# Nanobody contacts on a RelE/ParE family toxin

Target, a type II toxin-antitoxin system RelE/ParE family toxin from Maribellus: MKLYVLKIHPFAESELMDARKWYNFQKENLGDEFIREVEAKLKQIISNPHRFRKIRSDVRVAVLKRFPFSVVFSIAESHVEIYSFFHHSRNPKIWKRRTK

Starting binder, a nanobody (VHH): QVQLQESGGGLVQAGGSLRLSCAVSGSTSNILRMDWYRQAPGKQRELVASLFLSYVESYADSVKGRFTITRDNAKNTVYLQMNSLKPEDTAVYYCHARRGGGGGSGGGEDYWGQGTQVTVSS

Computed backbone of the complex, before any changes:
């Protein structure tokens, strides 16, 4: 089984940290629950990234179960590039500028 | 500031095992990723293993099934367990940490240890 290395766009890193902080402010430990679901989704992505649907020619999306977020990514030969941990109410232009 | 200190390198025979440690100190909040890189003489530094957040591991193809990255949060230490070592694993091994920039800035920081030598003899 091929496992991919993750490469994460710096703005996606910020989105993740900001979301964790926001959810923890809303309810104790909720941000940690969010992070756990992100981790589970990332494991699915790096073990089988082609199973997730394309929304553009080389950009795919993996939807979280409990939170209104998606992981927006692309597949390269040796790595998966994460463009965004995208909140569904935001403008998609936020991550489109990060794609090539 | 984040400081990283590797230990556990040494000389080992082919087929043997070593465990590298990376002690993490300083301002450790918002560390998103811990990695191990290696650099053999005359070669470029290459990624060996990565641990994103707490549980998302990935490995270079050359080490899959032989190396394992783990973290002990109570000790602020990241480990690289290296089994079934081969002479081609000989290199200086470096610990790396990526700290995220909050507030939409995208301005994360990278920190490197000084490295620990691993030598695998035949």
């Amino acid at each position: 089984m091929k496992l991919y290395v993750l490469k994460i766009h710096p703005f996606a890193e910020s989105e993740l940290m900001d979301a964790r902080k926001w959810y923890n402010f809303q309810k104790e430990n909720l941000g940690d629950e969010f992070i756990r679901e992100v981790e589970a989704k990332l494991k699915q992505i790096i073990s089988n990234p082609h199973r997730f649907r394309k929304i553009r020619s080389d950009v795919r999306v993996a939807v979280l179960k409990r939170f209104p977020f998606s992981v927006v990514f692309s597949i390269a030969e040796s790595h998966v590039e994460i463009y965004s941990f995208f909140h569904h109410s935001r403008n998609p232009k936020i991550w489109k500028r990060r794609t090539k | 500031q984040v400081q990283l200190q590797e230990s556990g390198g040494g000389l080992v025979q082919a087929g043997g095992s070593l465990r590298l440690s990376c002690a993490v100190s300083g301002s450790t909040s918002n560390i998103l990723r811990m990695d191990w890189y290696r650099q053999a003489p005359g070669k470029q530094r290459e990624l060996v293993a990565s641990l994103f957040l707490s549980y998302v591991e990935s490995y270079a193809d050359s080490v899959k099934g032989r190396f394992t990255i783990t973290r002990d949060n109570a000790k602020n230490t990241v480990y690289l367990q290296m089994n079934s070592l081969k002479p081609e694993d000989t290199a200086v091994y470096y610990c790396h940490a990526r700290r995220g920039g909050g507030g939409g800035s995208g301005g994360g920081e990278d920190y490197w240890g000084q490295g620990t030598q691993v030598t695998v003899s035949s």

Numbering is sequential along each chain, not by an antibody scheme. The site spans the target's N-terminal strand (V5, L6, I8), a helix running through E13, S14, L16, M17 and D18, and a second helix bearing I35, E39, L42 and K43. All structures and binding effects here come from computer models, not from measurements. Each step alters the working design, the best binder so far, and is compared with it.

## CDR3 and the strand-facing side of CDR2

Step 1 swaps G to A at position 100 in CDR3, where the glycine grazes target E13. The swap appears beneficial to predicted binding and is carried forward. A100 packs against target E13 and M17, while binder N30 loses contact with M17. The methyl group probably fills a small space against the helix.

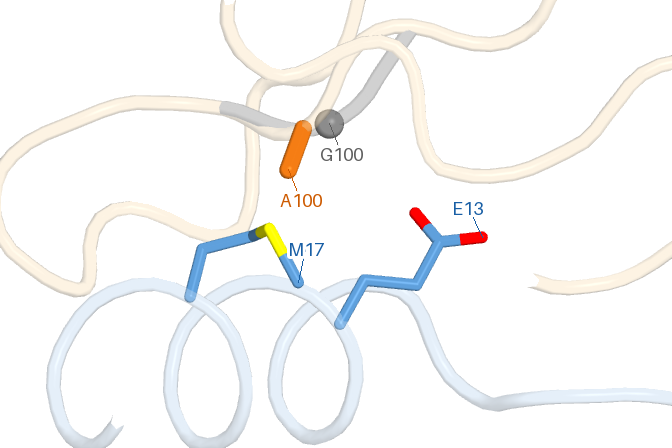
G to A at position 100 beside target E13 and M17, with the old side chain gray, the new one orange and target residues blue. In every panel, a dashed line is a polar contact in that particular model; a bond that most other predictions lack is treated as absent in the text.

Step 2 swaps Y to F at position 59 in CDR2, where the tyrosine only brushes target V5. The resulting binder is predicted to engage the target far less tightly than the working design does. F59 has no stable contact and the pose shifts, parting binder L32, F52 and L53 from target E13, L42 and L16, respectively, although other contacts form. The missing hydroxyl may have helped position the loop.

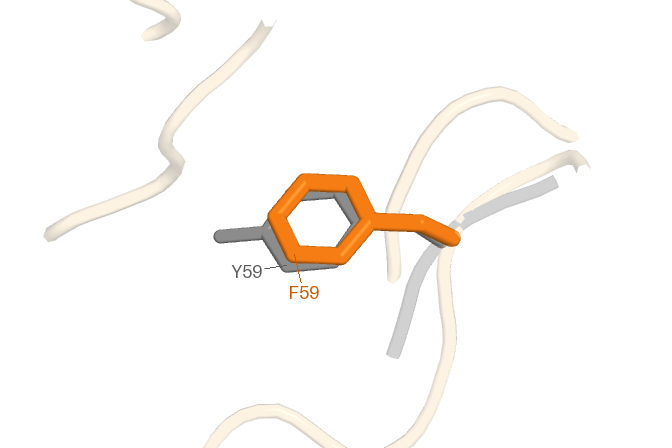
Y to F at position 59, with the old binder laid onto the new pose and no target residue near enough to draw.

Step 3 swaps G to L at position 101, whose backbone hydrogen-bonds to target S14. Relative to the working design, this variant probably binds about the same in the model, and it is not kept. L101 makes no lasting contact, while binder N30 regains target M17. The lost bond may be minor or offset by that gain.

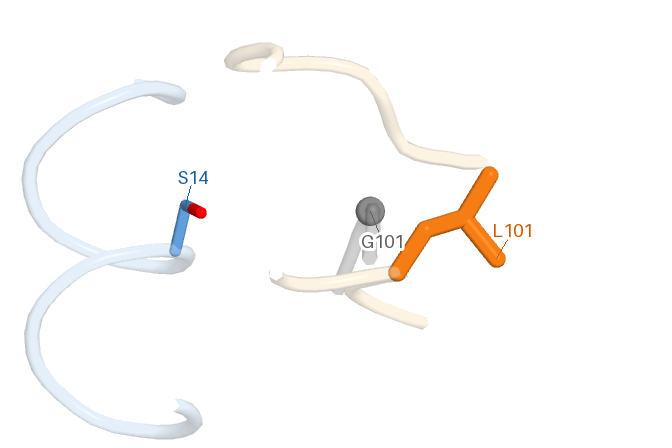
G to L at position 101 beside target S14.

Step 4 swaps S to R at position 58, which rests against target V5. Here the swap lowers predicted binding. R58 packs on target V5 and L6 and hydrogen-bonds to the L6 backbone. Among other rearrangements, however, binder R33 loses its salt bridge to target E13 and binder V56 leaves target L42. Accommodating the long side chain may cost more than its contacts return.

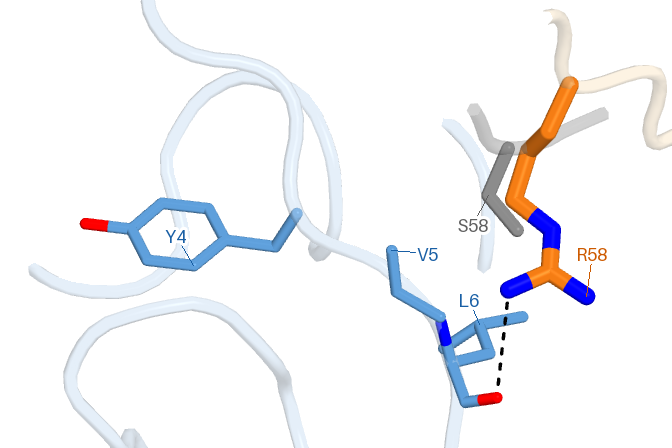
S to R at position 58 beside target Y4, V5 and L6.

## The hydrophobic patch and its surroundings

Step 5 swaps F to W at position 52 in CDR2, which sits among target L6, I8, L16 and L42. The swap appears detrimental to predicted binding. W52 retains L6 and I8 but not L16 or L42, and binder S54 gains a hydrogen bond to target E39. The indole is plausibly too bulky to seat well.

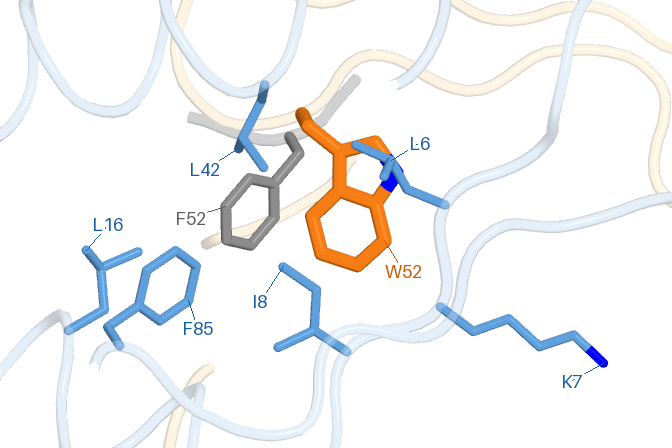
F to W at position 52 among target L6, K7, I8, L16, L42 and F85.

Step 6 combines F to Y at position 52, S to K at 54, Y to L at 55 and G to W at 106. F52 occupies the hydrophobic patch, the backbones of S54 and Y55 bond to target E39, and that of G106 bonds to target S14. This binder is expected to engage the target far less tightly than the working design does. The model finds no reliable pose, so no single swap can be blamed.

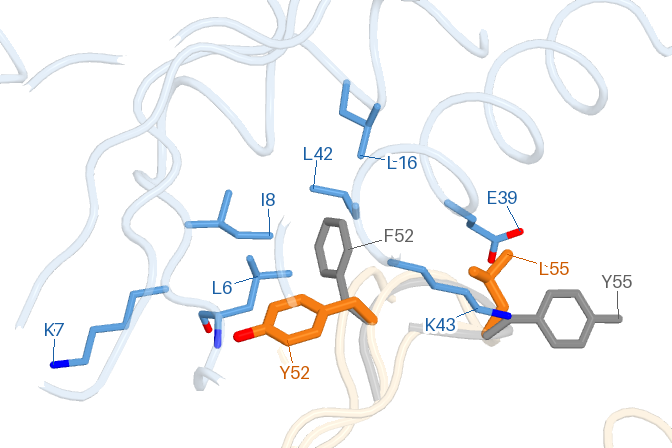
F to Y at position 52 and Y to L at 55, laid onto the earlier design's pose, with target L6, I8, L16, E39, L42 and K43 among the residues drawn.

Step 7 combines L to Y at position 32, L to M at 53, G to E at 103 and G to N at 106. Binder L32 packs on target E13 and M17, and L53 on target L16, I35 and E39; G103 skims target D18, and G106 bonds to target S14. Relative to the working design, the combination is predicted to bind far worse. Its placement is uncertain. Repulsion between binder E103 and target D18 is conceivable, but is not tested alone.

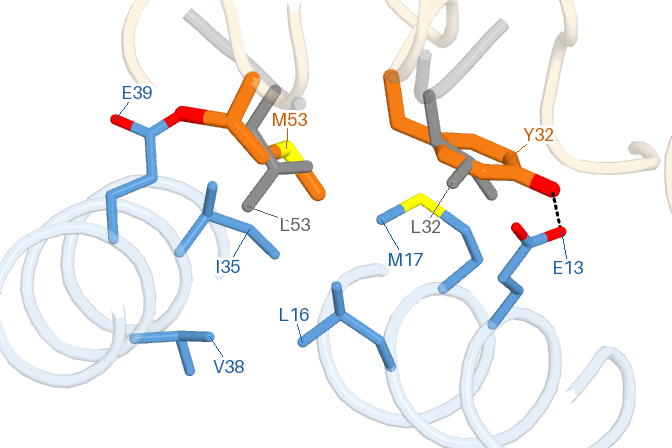
L to M at position 53 and L to Y at 32, with target E13, L16, M17, I35, V38 and E39.

## CDR3 along the first helix

Step 8 swaps G to A at position 103, in marginal contact with target D18. Here the swap keeps predicted binding steady and is not adopted. The A103 backbone hydrogen-bonds to D18, as glycine does in the starting model, so the methyl group probably adds little.

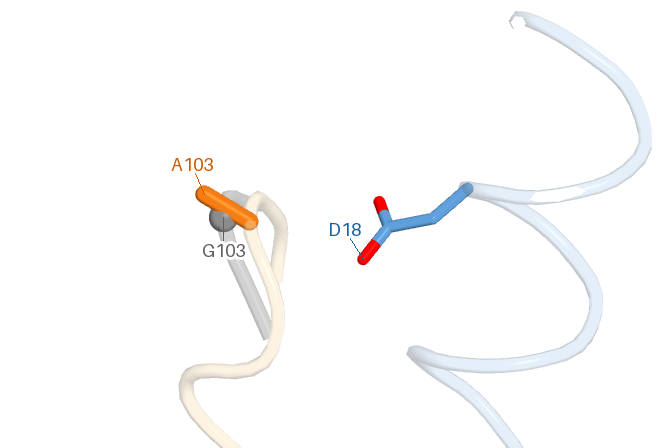
G to A at position 103 beside target D18.

Step 9 swaps A to F at position 100, which packs on target E13 and M17. The swap appears detrimental to computed binding. The binder adopts a different pose, with F100 against target E39, K43 and I46 on the other helix. The original space seems to admit a methyl group but not a ring.

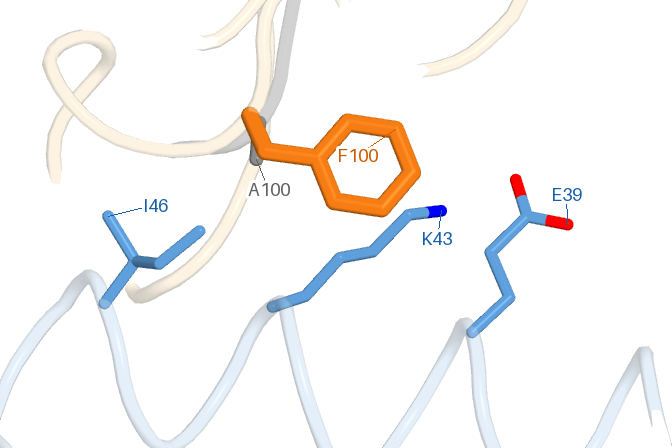
A to F at position 100 with target E39, K43 and I46, the old binder laid onto the new pose.

Step 10 swaps S to R at position 105, which lightly touches target F11 and S14. The binder bearing it is predicted to engage the target about as tightly as the working design does, and is set aside. R105 stays just as peripheral, suggesting that this side chain mostly faces solvent.

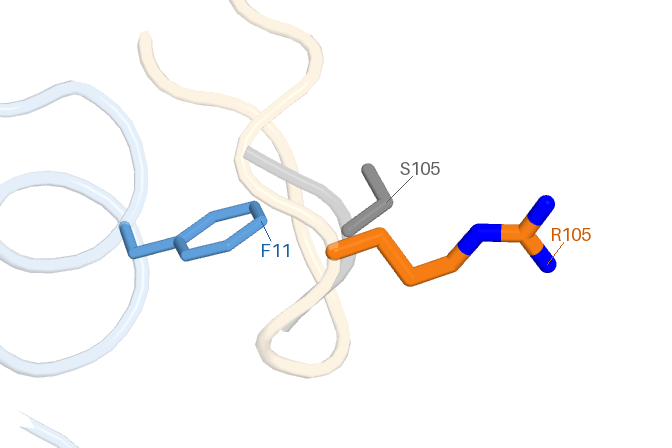
S to R at position 105 beside target F11.

## The charged residues of both helices and nearby contacts

Step 11 swaps Y to S at position 55, which packs on target E39 and bonds to it through the backbone. Relative to the working design, this variant probably binds better by prediction, and it takes over that role. S55 keeps the backbone bond and adds side-chain hydrogen bonds to target E39 and K43. Binder S54 gains another bond to E39, and binder V56 packs on K43. A small hydroxyl, able both to donate and to accept, likely suits these opposite charges.

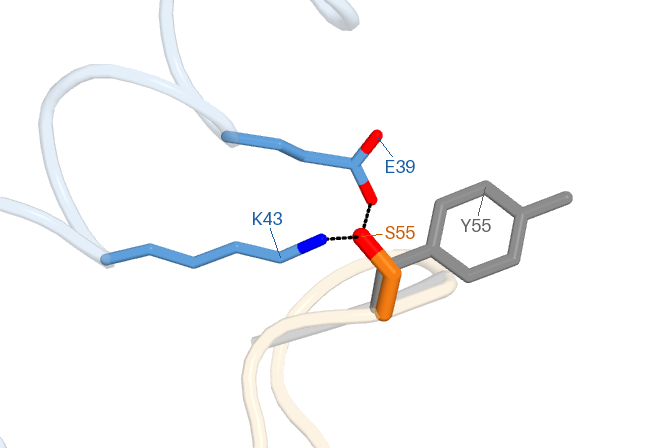
Y to S at position 55 beside target E39 and K43.

Step 12 combines R to D at position 33, S to K at 58, G to K at 104 and G to S at 106. Binder R33 forms a salt bridge with target E13, S58 grazes the target strand, and the G104 and G106 backbones bond to target D18 and S14, respectively. Here the swaps sharply lower predicted binding. No dependable pose emerges. Aspartate near target E13 could be repulsive, though its effect cannot be separated from the others.

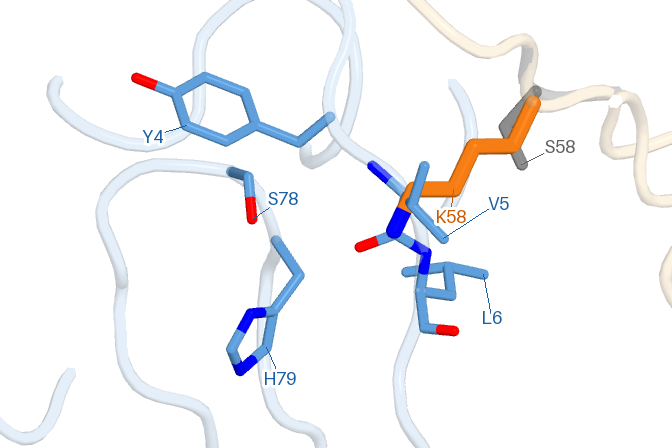
S to K at position 58, laid onto the earlier design's pose, with target Y4, V5, L6, S78 and H79.

Step 13 swaps F to L at position 52, which packs on target L6, I8, L16 and L42. The swap appears inconsequential for predicted binding, and phenylalanine stays. L52 packs only on I8. Since these lost contacts cost little, tryptophan's earlier penalty more likely reflects crowding.

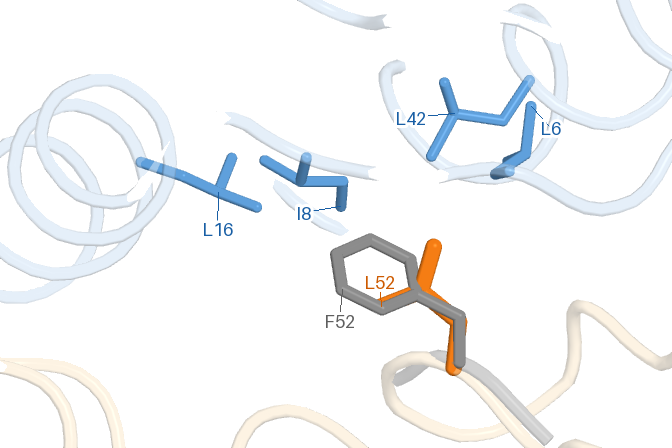
F to L at position 52 among target L6, I8, L16 and L42.

Step 14 combines L to I at position 32, E to T at 57, S to D at 58 and G to N at 107. Binder L32 packs on target E13 and M17, E57 brushes target I46, S58 brushes target Y4, V5 and L6, and G107 has no stable partner. This binder is predicted to engage the target more tightly than the working design does, and all four swaps are carried forward. I32 keeps the leucine's partners, D58 grazes V5, and T57 and N107 make no lasting contact. Binder R33, L47 and F52 lose target E13, V5 and L6, respectively. The contacts do not explain the gain.

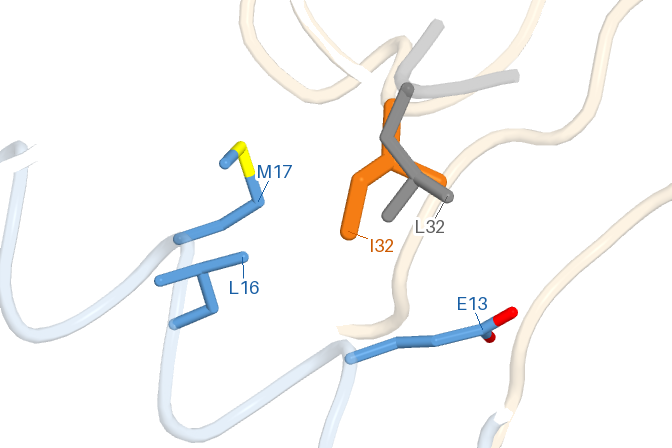
L to I at position 32 beside target E13, L16 and M17.

Step 15 combines S to N at position 54, S to D at 55, G to E at 101 and G to W at 102. Both serines hydrogen-bond to target E39, and S55 also to target K43; G101 bonds to target S14, and G102 skims target S14 and D18. Relative to the working design, the variant is expected to bind far worse. N54 and E101 preserve their positions' bonds, W102 packs on target M17 and K21, and binder R33 regains target E13, but binder G106 loses S14. D55 forms a salt bridge with K43 while sitting close to the like-charged E39, a plausible but unisolated liability.

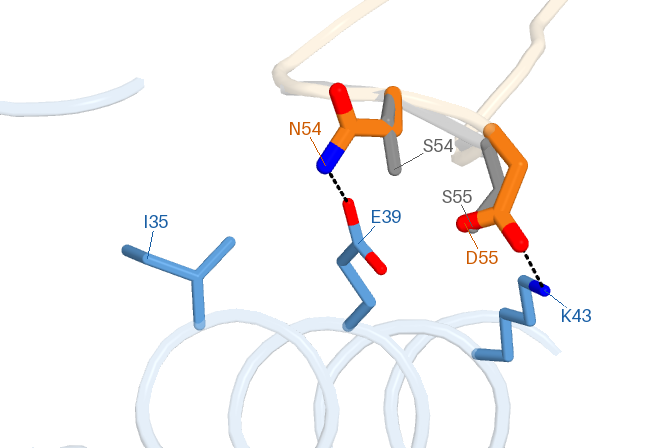
S to D at position 55 and S to N at 54, with target I35, E39 and K43.

Step 16 swaps G to W at position 106, whose backbone bonds to target S14. Here the swap lowers predicted binding. W106 packs on target F11 but gives up the S14 bond, perhaps because the loop needs glycine's compactness to lie against the helix.

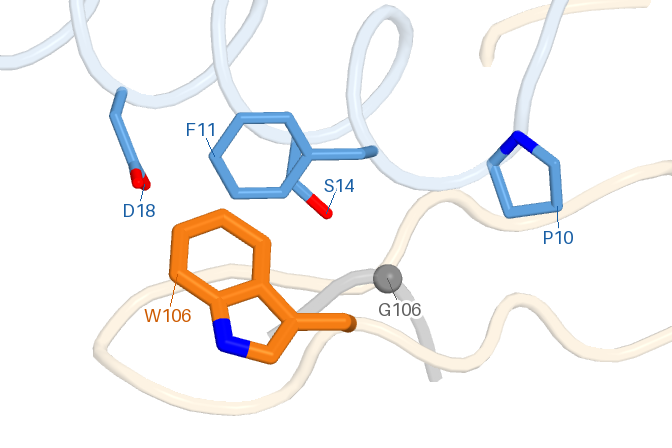
G to W at position 106 beside target P10, F11, S14 and D18.

## What the target wants from a binder

The best design overall is that of step 14: QVQLQESGGGLVQAGGSLRLSCAVSGSTSNIIRMDWYRQAPGKQRELVASLFLSSVTDYADSVKGRFTITRDNAKNTVYLQMNSLKPEDTAVYYCHARRAGGGGSGNGEDYWGQGTQVTVSS

It carries I32, S55, T57, D58, A100 and N107. Its modelled interface is confident, and it is predicted to bind far better than the starting nanobody.

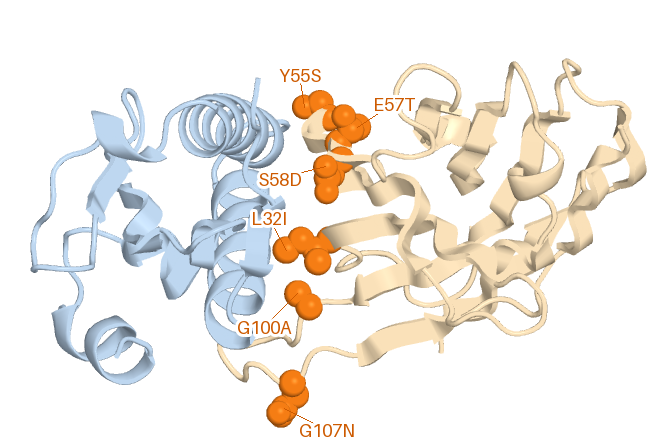
The whole final complex, with the target pale blue, the binder pale orange and side chains that differ from the start as orange spheres.

The predictions favor moderate-sized hydrophobes in CDR2: F or L at binder position 52 against the patch around target I8, with L53 covering target L16 and I35. Target E39 and K43 suit small, neutral hydrogen-bonding residues, especially S55 alongside S54. On the first helix, target E13 and M17 take an aliphatic residue at binder position 32 and alanine at 100, while binder R98, never varied, pairs with E13. The glycine-rich CDR3 meets target S14 and D18 through its backbone; positions 101, 103 and 105 tolerate the single swaps tried without gaining from them.

The predictions disfavor tryptophan at binder positions 52 and 106, phenylalanine at 100, arginine at 58 and removal of the Y59 hydroxyl. Acidic residues facing target E13, D18 or E39 also warrant caution, although that evidence comes only from combined swaps.